Mutating a minibinder against a LysR-type protein

The chosen site on this HTH lysR-type domain-containing protein, from Alphaproteobacteria, posed a problem of mixed chemistry. Nonpolar side chains lay beside serines and charged residues, across both helix and loop. Covering nonpolar surface is generally favorable, but a polar group stripped of its water needs a new hydrogen-bond partner.

Target sequence: MIGNLFTLKQLEALIWVADLGSFRRAAAHLNTTQPNISARISGLEATLGVTLMQRDAGSIRLTEKGSALLAQARRVLREAEALVETAARPDLIDDSLRLGVTEVVASTWLRPFLRALAEVYPNLTVELTVDLSRDLDQELAAHALDLTLQTAPFSTPASGQVDLATYDYIWVAAPELAAQIGPAADFDAMLRHPVLGHARHTQAHSDLIGRFDGTTAPKARLVPSSSLSAAMNMVLDGMGVAVMPRVMVAAALADGALRILPAAWHPRPLQVAARYHADRTPAYVTRAAELARDCAQVFDAEDRKNLSHP

Starting binder, 72 residues: MKRDGKIDWSLLLFLYELRERFSDDEEIRDMINEVIKAVRKGDSKYEKLFEELEEELKRRYGYRFKYKRRRR

Here is the predicted structure of the unmutated complex.
Amino acid sequence: MIGNLFTLKQLEALIWVADLGSFRRAAAHLNTTQPNISARISGLEATLGVTLMQRDAGSIRLTEKGSALLAQARRVLREAEALVETAARPDLIDDSLRLGVTEVVASTWLRPFLRALAEVYPNLTVELTVDLSRDLDQELAAHALDLTLQTAPFSTPASGQVDLATYDYIWVAAPELAAQIGPAADFDAMLRHPVLGHARHTQAHSDLIGRFDGTTAPKARLVPSSSLSAAMNMVLDGMGVAVMPRVMVAAALADGALRILPAAWHPRPLQVAARYHADRTPAYVTRAAELARDCAQVFDAEDRKNLSHP
Amino acid sequence: MKRDGKIDWSLLLFLYELRERFSDDEEIRDMINEVIKAVRKGDSKYEKLFEELEEELKRRYGYRFKYKRRRR
Repeated sequence: MIGNLFTLKQLEALIWVADLGSFRRAAAHLNTTQPNISARISGLEATLGVTLMQRDAGSIRLTEKGSALLAQARRVLREAEALVETAARPDLIDDSLRLGVTEVVASTWLRPFLRALAEVYPNLTVELTVDLSRDLDQELAAHALDLTLQTAPFSTPASGQVDLATYDYIWVAAPELAAQIGPAADFDAMLRHPVLGHARHTQAHSDLIGRFDGTTAPKARLVPSSSLSAAMNMVLDGMGVAVMPRVMVAAALADGALRILPAAWHPRPLQVAARYHADRTPAYVTRAAELARDCAQVFDAEDRKNLSHP
Repeated sequence: MKRDGKIDWSLLLFLYELRERFSDDEEIRDMINEVIKAVRKGDSKYEKLFEELEEELKRRYGYRFKYKRRRR
């Protein structure tokens, strides 16, 4: 009888000691004592006839068997959580979701998404990271994140992906600078000013380099930034031009703080996806990805209404 | 130099990013704005203002600048 071999509490102890790297922190997280956590892991080891982890100079390392069993333990807990959801009691889930998002998500529909998530899982804690997609990919691959809401291109494989949105770019400048450039924005006139934004290694940065490398405009001054909001604030202060996802600058356009430069070329649209490890992650992560798609669809519908009713 | 040819755009961008990070601290935000203003003008006193900002951030938050540029 499998129920006589081990308990869910033993699997939880294994998972949290591995994730937190500390018996003390795992005990605190599970509202118990270090001896209790140690006993749960030792009991699991004794029953299964394996060594799952080693302590080495105050640090903890999983054995090869420990790593393989950890992966399976996560799947067992995921199915147990799915049982809770089938019983319509998602309020009983009190885990942590390690969520990584890119800046375009953070500045648009992240807040409605977090609200929707809290309504479904009121006791789920969200640990939020805002970063560039390349760094989020690395953190997802390292299992430091459970879910990302991020932009293409994706540099690492993931077994779960849900397409969320595609956002078009527009060229913008502060009103005074836009007036100097003129209403039929000539790229030669635009490129006399710094082009602000887009971190190196992003698709938009590569598209800008490719479009303007070798043009008659002498070496467009591309000023890369890891923060689009910082670049946008420099544009608002009249320091240059930028090509921005329209959804990020919609308020500034409505307020008249920015003007559209009618350019013939734009970077490829910004593709946004939810990414996770479907075969290794709790069921509420998969549900969170679906909620993100719903929130992105609502945002897109509201954004399209604003375009129709200026 | 002309304003745009001698402006350290990397420094300006760092300062704008720093201002976002400490937006809830009005005194730090004001200090950052003064550094930004001096850098935009090409005013060499920005270097002293930048050092003062770093000292205050170390005092209040233990924060050290990750910006190590190219002062030469």

All structures and binding effects described here were computed, and none was measured. A script chose the mutations, and each trial was built on and compared with the incumbent, the best design up to that point. The first incumbent was the starting binder, which could not be placed reliably on the target.

1. L13A+Y16W shortened one side chain and enlarged another in the binder's first helix. Without a reliable starting pose, neither Leu13 nor Tyr16 had known partners. Predicted binding dropped. The variant's placement was just as uncertain, so no contact explained the loss, and the starting binder stayed.

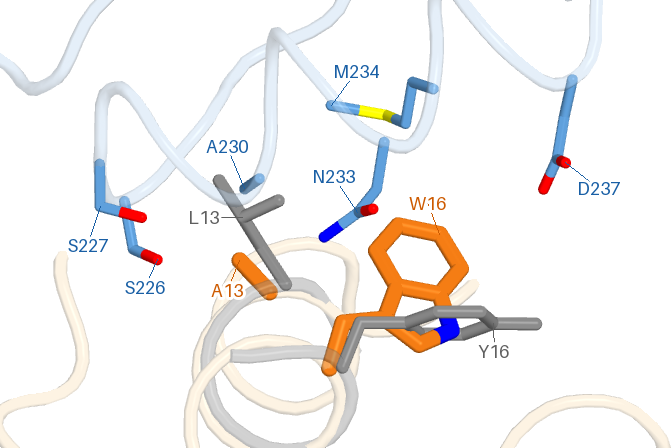
L13A+Y16W near target Ala230, Asn233, Met234 and Asp237, with the old binder overlaid on the new pose; in close-ups, old side chains are gray, new ones orange and target residues blue. Only one of the repeated predictions is pictured each time, with dashes for its possible hydrogen bonds; the discussion ignores those that don't recur across predictions.

2. Y16N+R40K put a small amide in place of the binder's Tyr16 and exchanged one positive residue for another in its second helix. The old residues again had no assignable contacts. The variant's predicted affinity came out behind the incumbent's. It also lacked a dependable pose, leaving the cause unknown, and was set aside.

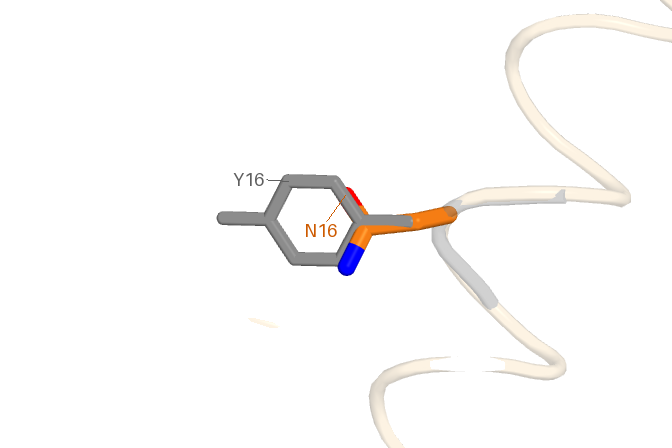
Y16N, with the old binder overlaid on the new pose and no target residue near enough to draw.

3. Y16W+E20S enlarged the ring at binder position 16 and replaced Glu20, one helical turn along, with a short, neutral serine. What either old residue touched was still unresolved. With these mutations in place, the binder was expected to bind worse. No trustworthy interface emerged to show why, and neither was kept.

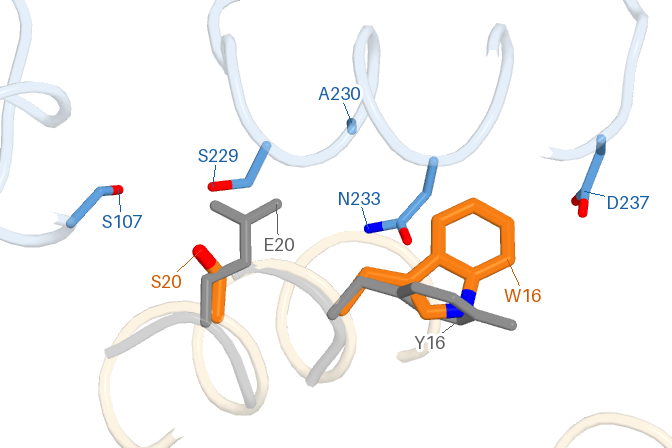
Y16W+E20S near target Ser229, Ala230, Asn233 and Asp237, with the old binder overlaid on the new pose.

4. F14T+R40M removed an aromatic ring from the binder's first helix and a positive charge from its second. Neither Phe14 nor Arg40 had established partners. The modelled hold on the target became tighter, and the pair was carried forward. The binder now had a credible pose, in which Met40 rested against target Met239 and Thr14 made no lasting contact. A nonpolar chain plausibly suited that methionine better than a charged one, although Thr14 might have helped indirectly, and the two effects could not be separated.

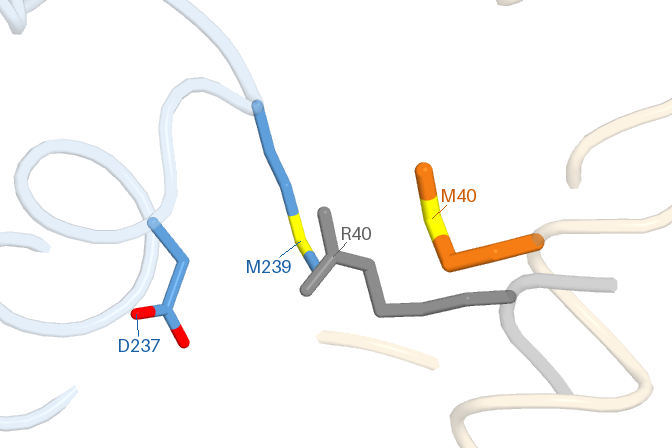
R40M beside target Asp237 and Met239.

5. R3M replaced an arginine in the loop near the binder's N-terminus, where it had no stable contact with the target. Predicted binding stayed about level. Met3 found no regular partner either, suggesting that this position contributed little to the interface. The incumbent kept Arg3.

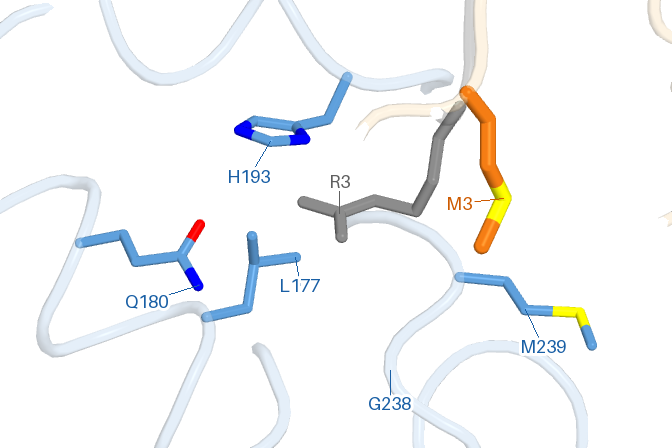
R3M with target Leu177, Gln180, His193, Gly238 and Met239.

6. Y16W+R19K altered neighboring turns of the binder's first helix. In the incumbent, Tyr16 lay against target Asn233, Met234, Asp237 and Met239 and hydrogen-bonded to Asp237, while Arg19 only grazed that aspartate. The variant's computed affinity fell far behind, and it was discarded. It no longer had a reliable pose. Tryptophan is bulkier than tyrosine and carries its hydrogen-bond donor elsewhere, so it may have fitted poorly, but Lys19 could have shared the blame.

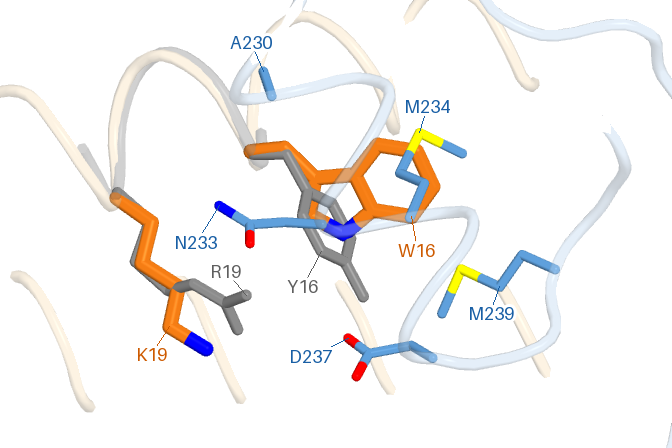
Y16W+R19K overlaid on the incumbent's pose, near target Asn233, Met234, Asp237 and Met239.

7. Y16K changed the same tyrosine alone, replacing the ring that covered target Met234 and bonded to Asp237 with a flexible, positive chain. The binder was predicted to bind far worse, and Tyr16 stayed. The variant could not be placed with confidence. Lysine could in principle pair with aspartate, but charge apparently did not substitute for a broad ring with a well-positioned hydroxyl.

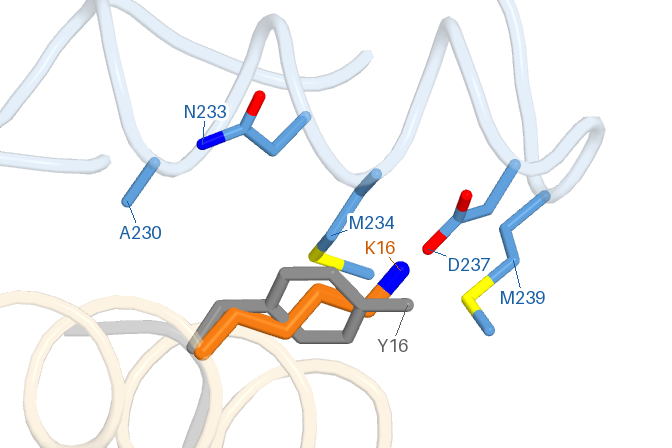
Y16K overlaid on the incumbent's pose, near target Asn233, Met234, Asp237 and Met239.

8. W9Y put a smaller aromatic residue early in the binder's first helix, where Trp9 had leaned on target Pro194, Val223 and Met239. The predicted grip tightened, and this variant became the incumbent. Tyr9 retained Pro194 and Val223 but gave up Met239. The smaller ring may have sat more comfortably against the target's loops, though the contacts alone did not account for the gain.

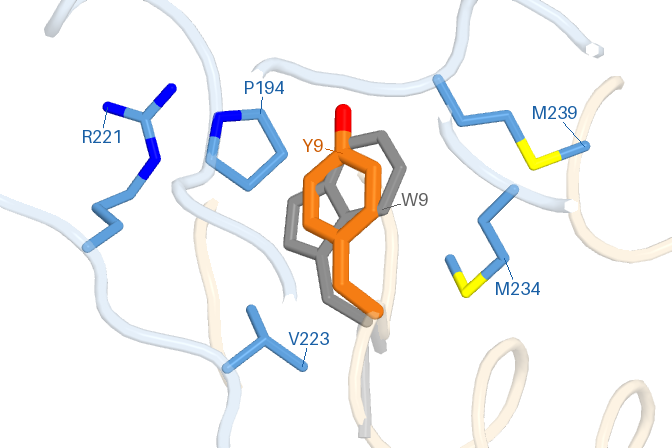
W9Y among target Pro194, Arg221, Val223, Met234 and Met239.

9. E17L made an acidic position in the binder's first helix nonpolar. Glu17 had hydrogen-bonded to target Ser225 and lain against Ser227 and Ala230. Predicted binding declined, so Glu17 was retained. Leu17 still touched Ser227 and Ala230, but its side chain could not form the bond to Ser225. Covering this serine-rich loop was probably not enough without offering it a polar partner.

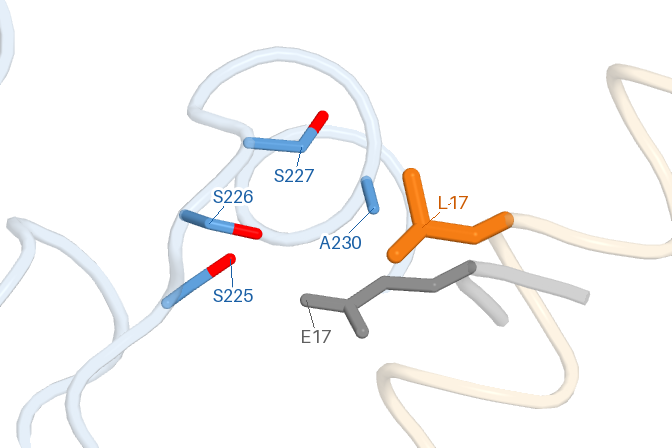
E17L beside target Ser225, Ser226, Ser227 and Ala230.

10. E20H+M40V changed both binder helices. Glu20 had hydrogen-bonded to target Ser227, Ser229, Asn233 and the backbone of Ala230, while also nestling against Ser229 and Ala230. Met40 had touched target Met239. In predicted affinity the variant trailed the incumbent, and it was dropped. Val40 still reached Met239, whereas His20 made no persistent contact. Losing the carboxylate's hydrogen bonds was the likelier cause, although neither mutation was tested alone.

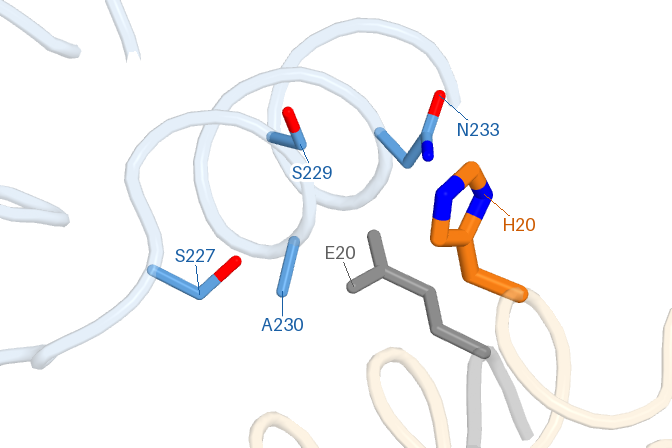
E20H near target Ser227, Ser229, Ala230 and Asn233.

11. Y16P placed proline within the binder's first helix, at the tyrosine that bonded to target Asp237 and contacted Asn233, Met234 and Met239. Binding was expected to be far weaker, and the incumbent stood. No dependable pose remained. Proline offers neither an aromatic face nor a hydroxyl, and its missing backbone NH may also have disturbed the helix.

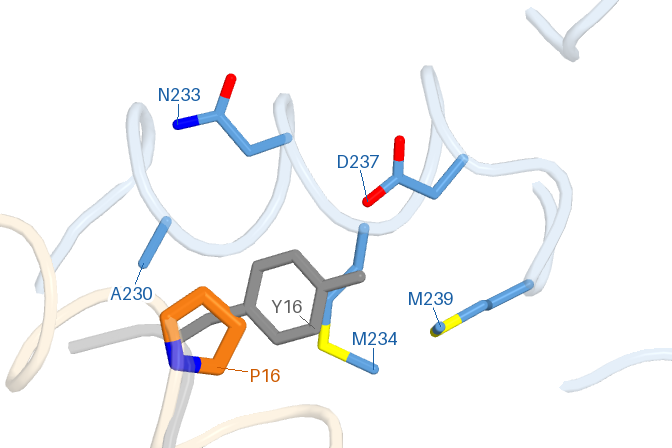
Y16P overlaid on the incumbent's pose, near target Asn233, Met234, Asp237 and Met239.

12. Y16F+E17Q removed the hydroxyl through which binder Tyr16 bonded to target Asp237, and neutralized Glu17, the partner of target Ser225. The computed hold became far looser, and the pair was rejected. Although both side chains kept nearly their original shapes, the binder lost its defined placement. This suggested that polar chemistry mattered beyond shape here, without showing which mutation cost more.

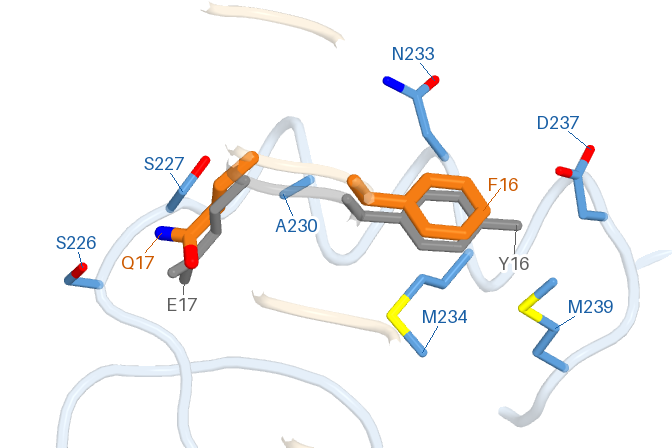
Y16F+E17Q near target Ser226, Ser227, Ala230, Met234 and Asp237.

13. L13M exchanged a branched side chain for a longer, unbranched one in the binder's first helix. Leu13 had sat among target Val223, Ser225, Ala230, Ala231 and Met234. Predicted binding rose sharply, and the mutation was adopted. Met13 kept those neighbors and also reached target Leu196, while binder Glu17 lost its contact with Ala230. The flexible methionine probably filled this largely nonpolar pocket more completely.

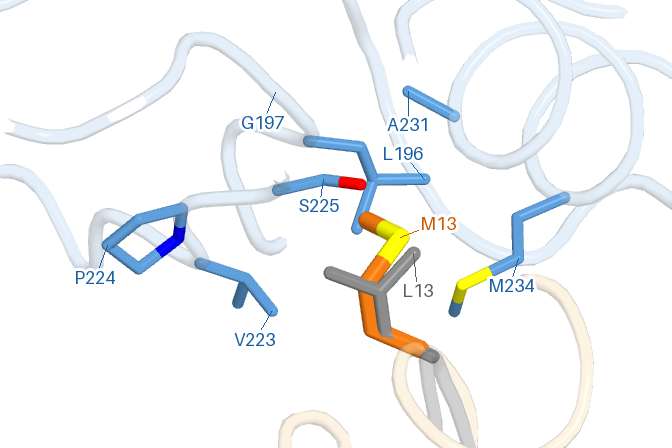
L13M among target Leu196, Val223, Ser225, Ala231 and Met234.

14. M13H put a polar ring at the same position, where Met13 had reached target Leu196, Val223, Ser225, Ala230, Ala231 and Met234. The variant's modelled affinity came out far behind, so Met13 stayed. His13 hydrogen-bonded to Ser225 and touched Ala230 and Met234, but lost Leu196, Val223 and Ala231. Binder Glu17 gained contact with target Ser227 but lost its bond to Ser225, and Glu20 lost its bond to Ser227. The new hydrogen bond apparently could not repay a poorly filled pocket and disrupted neighbors.

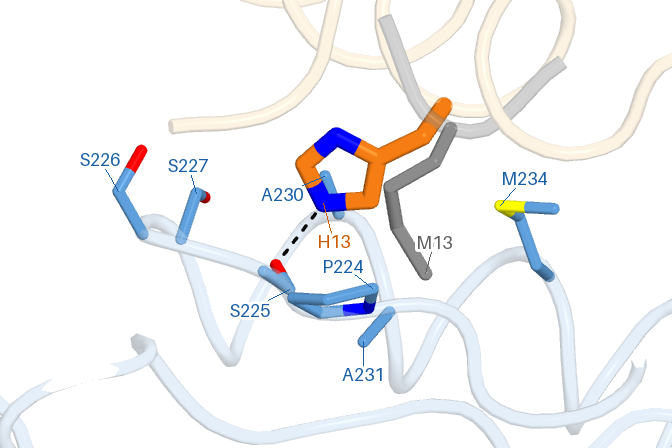
M13H among target Ser225, Ser227, Ala230, Ala231 and Met234.

15. A38Y+V39A enlarged one residue and trimmed the next in the binder's second helix. Neither Ala38 nor Val39 had been in steady contact with the target. With both mutations, the binder was predicted to bind better, and they were kept. The new residues also stayed off the interface, but other contacts shifted. Binder Ile7 gained target Met239 and Tyr9 gained Met234, while Met13 lost Ala230 and Tyr16 lost Met239. Altered packing within the binder may have adjusted its fit, though neither mutation could be credited individually.

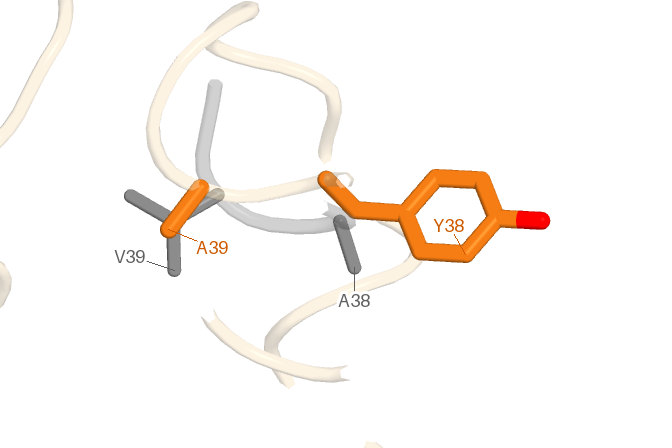
A38Y+V39A, with no target residue near enough to draw.

The best design overall came from trial 15 and carried W9Y+L13M+F14T+A38Y+V39A+R40M. Its interface was modelled with confidence, and its predicted binding was far better than that of the starting binder.

Final sequence: MKRDGKIDYSLLMTLYELRERFSDDEEIRDMINEVIKYAMKGDSKYEKLFEELEEELKRRYGYRFKYKRRRR

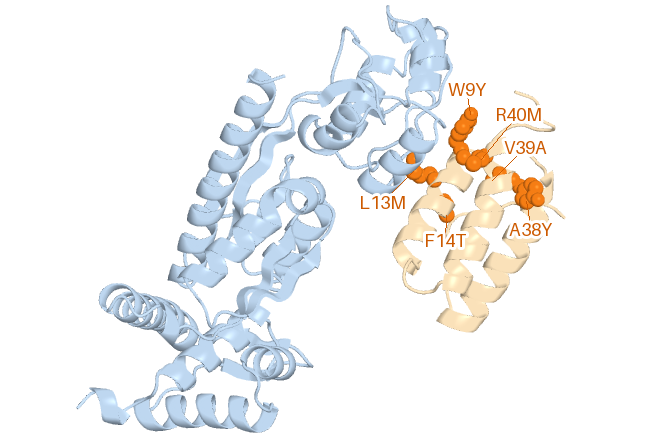
The whole final complex, with the target pale blue, the binder pale orange and side chains that differ from the start shown as orange spheres.

For this target, the predictions favored a helix presenting nonpolar and polar side chains along one face. At binder position 13, they preferred a long, flexible methionine reaching target Leu196, Val223, Ala231 and Met234. At position 9, they preferred tyrosine to tryptophan, its ring finally lying against target Pro194, Arg221, Val223, Met234 and Met239. Binder Leu12 added cover on target Met234, while Ile7 and Met40 rested on Met239.

On the polar side, the predictions favored Tyr16, with its ring on target Met234 and its hydroxyl bonded to Asp237. They also favored glutamates at positions 17 and 20. In the final model, Glu17 bonded to target Ser225 and the Ser226 backbone, and Glu20 to Ser227, Ser229 and the Ala230 backbone. The changes to avoid, on this computed evidence, were replacing Tyr16, putting a polar ring at position 13, and giving up the glutamates that faced the target's serines.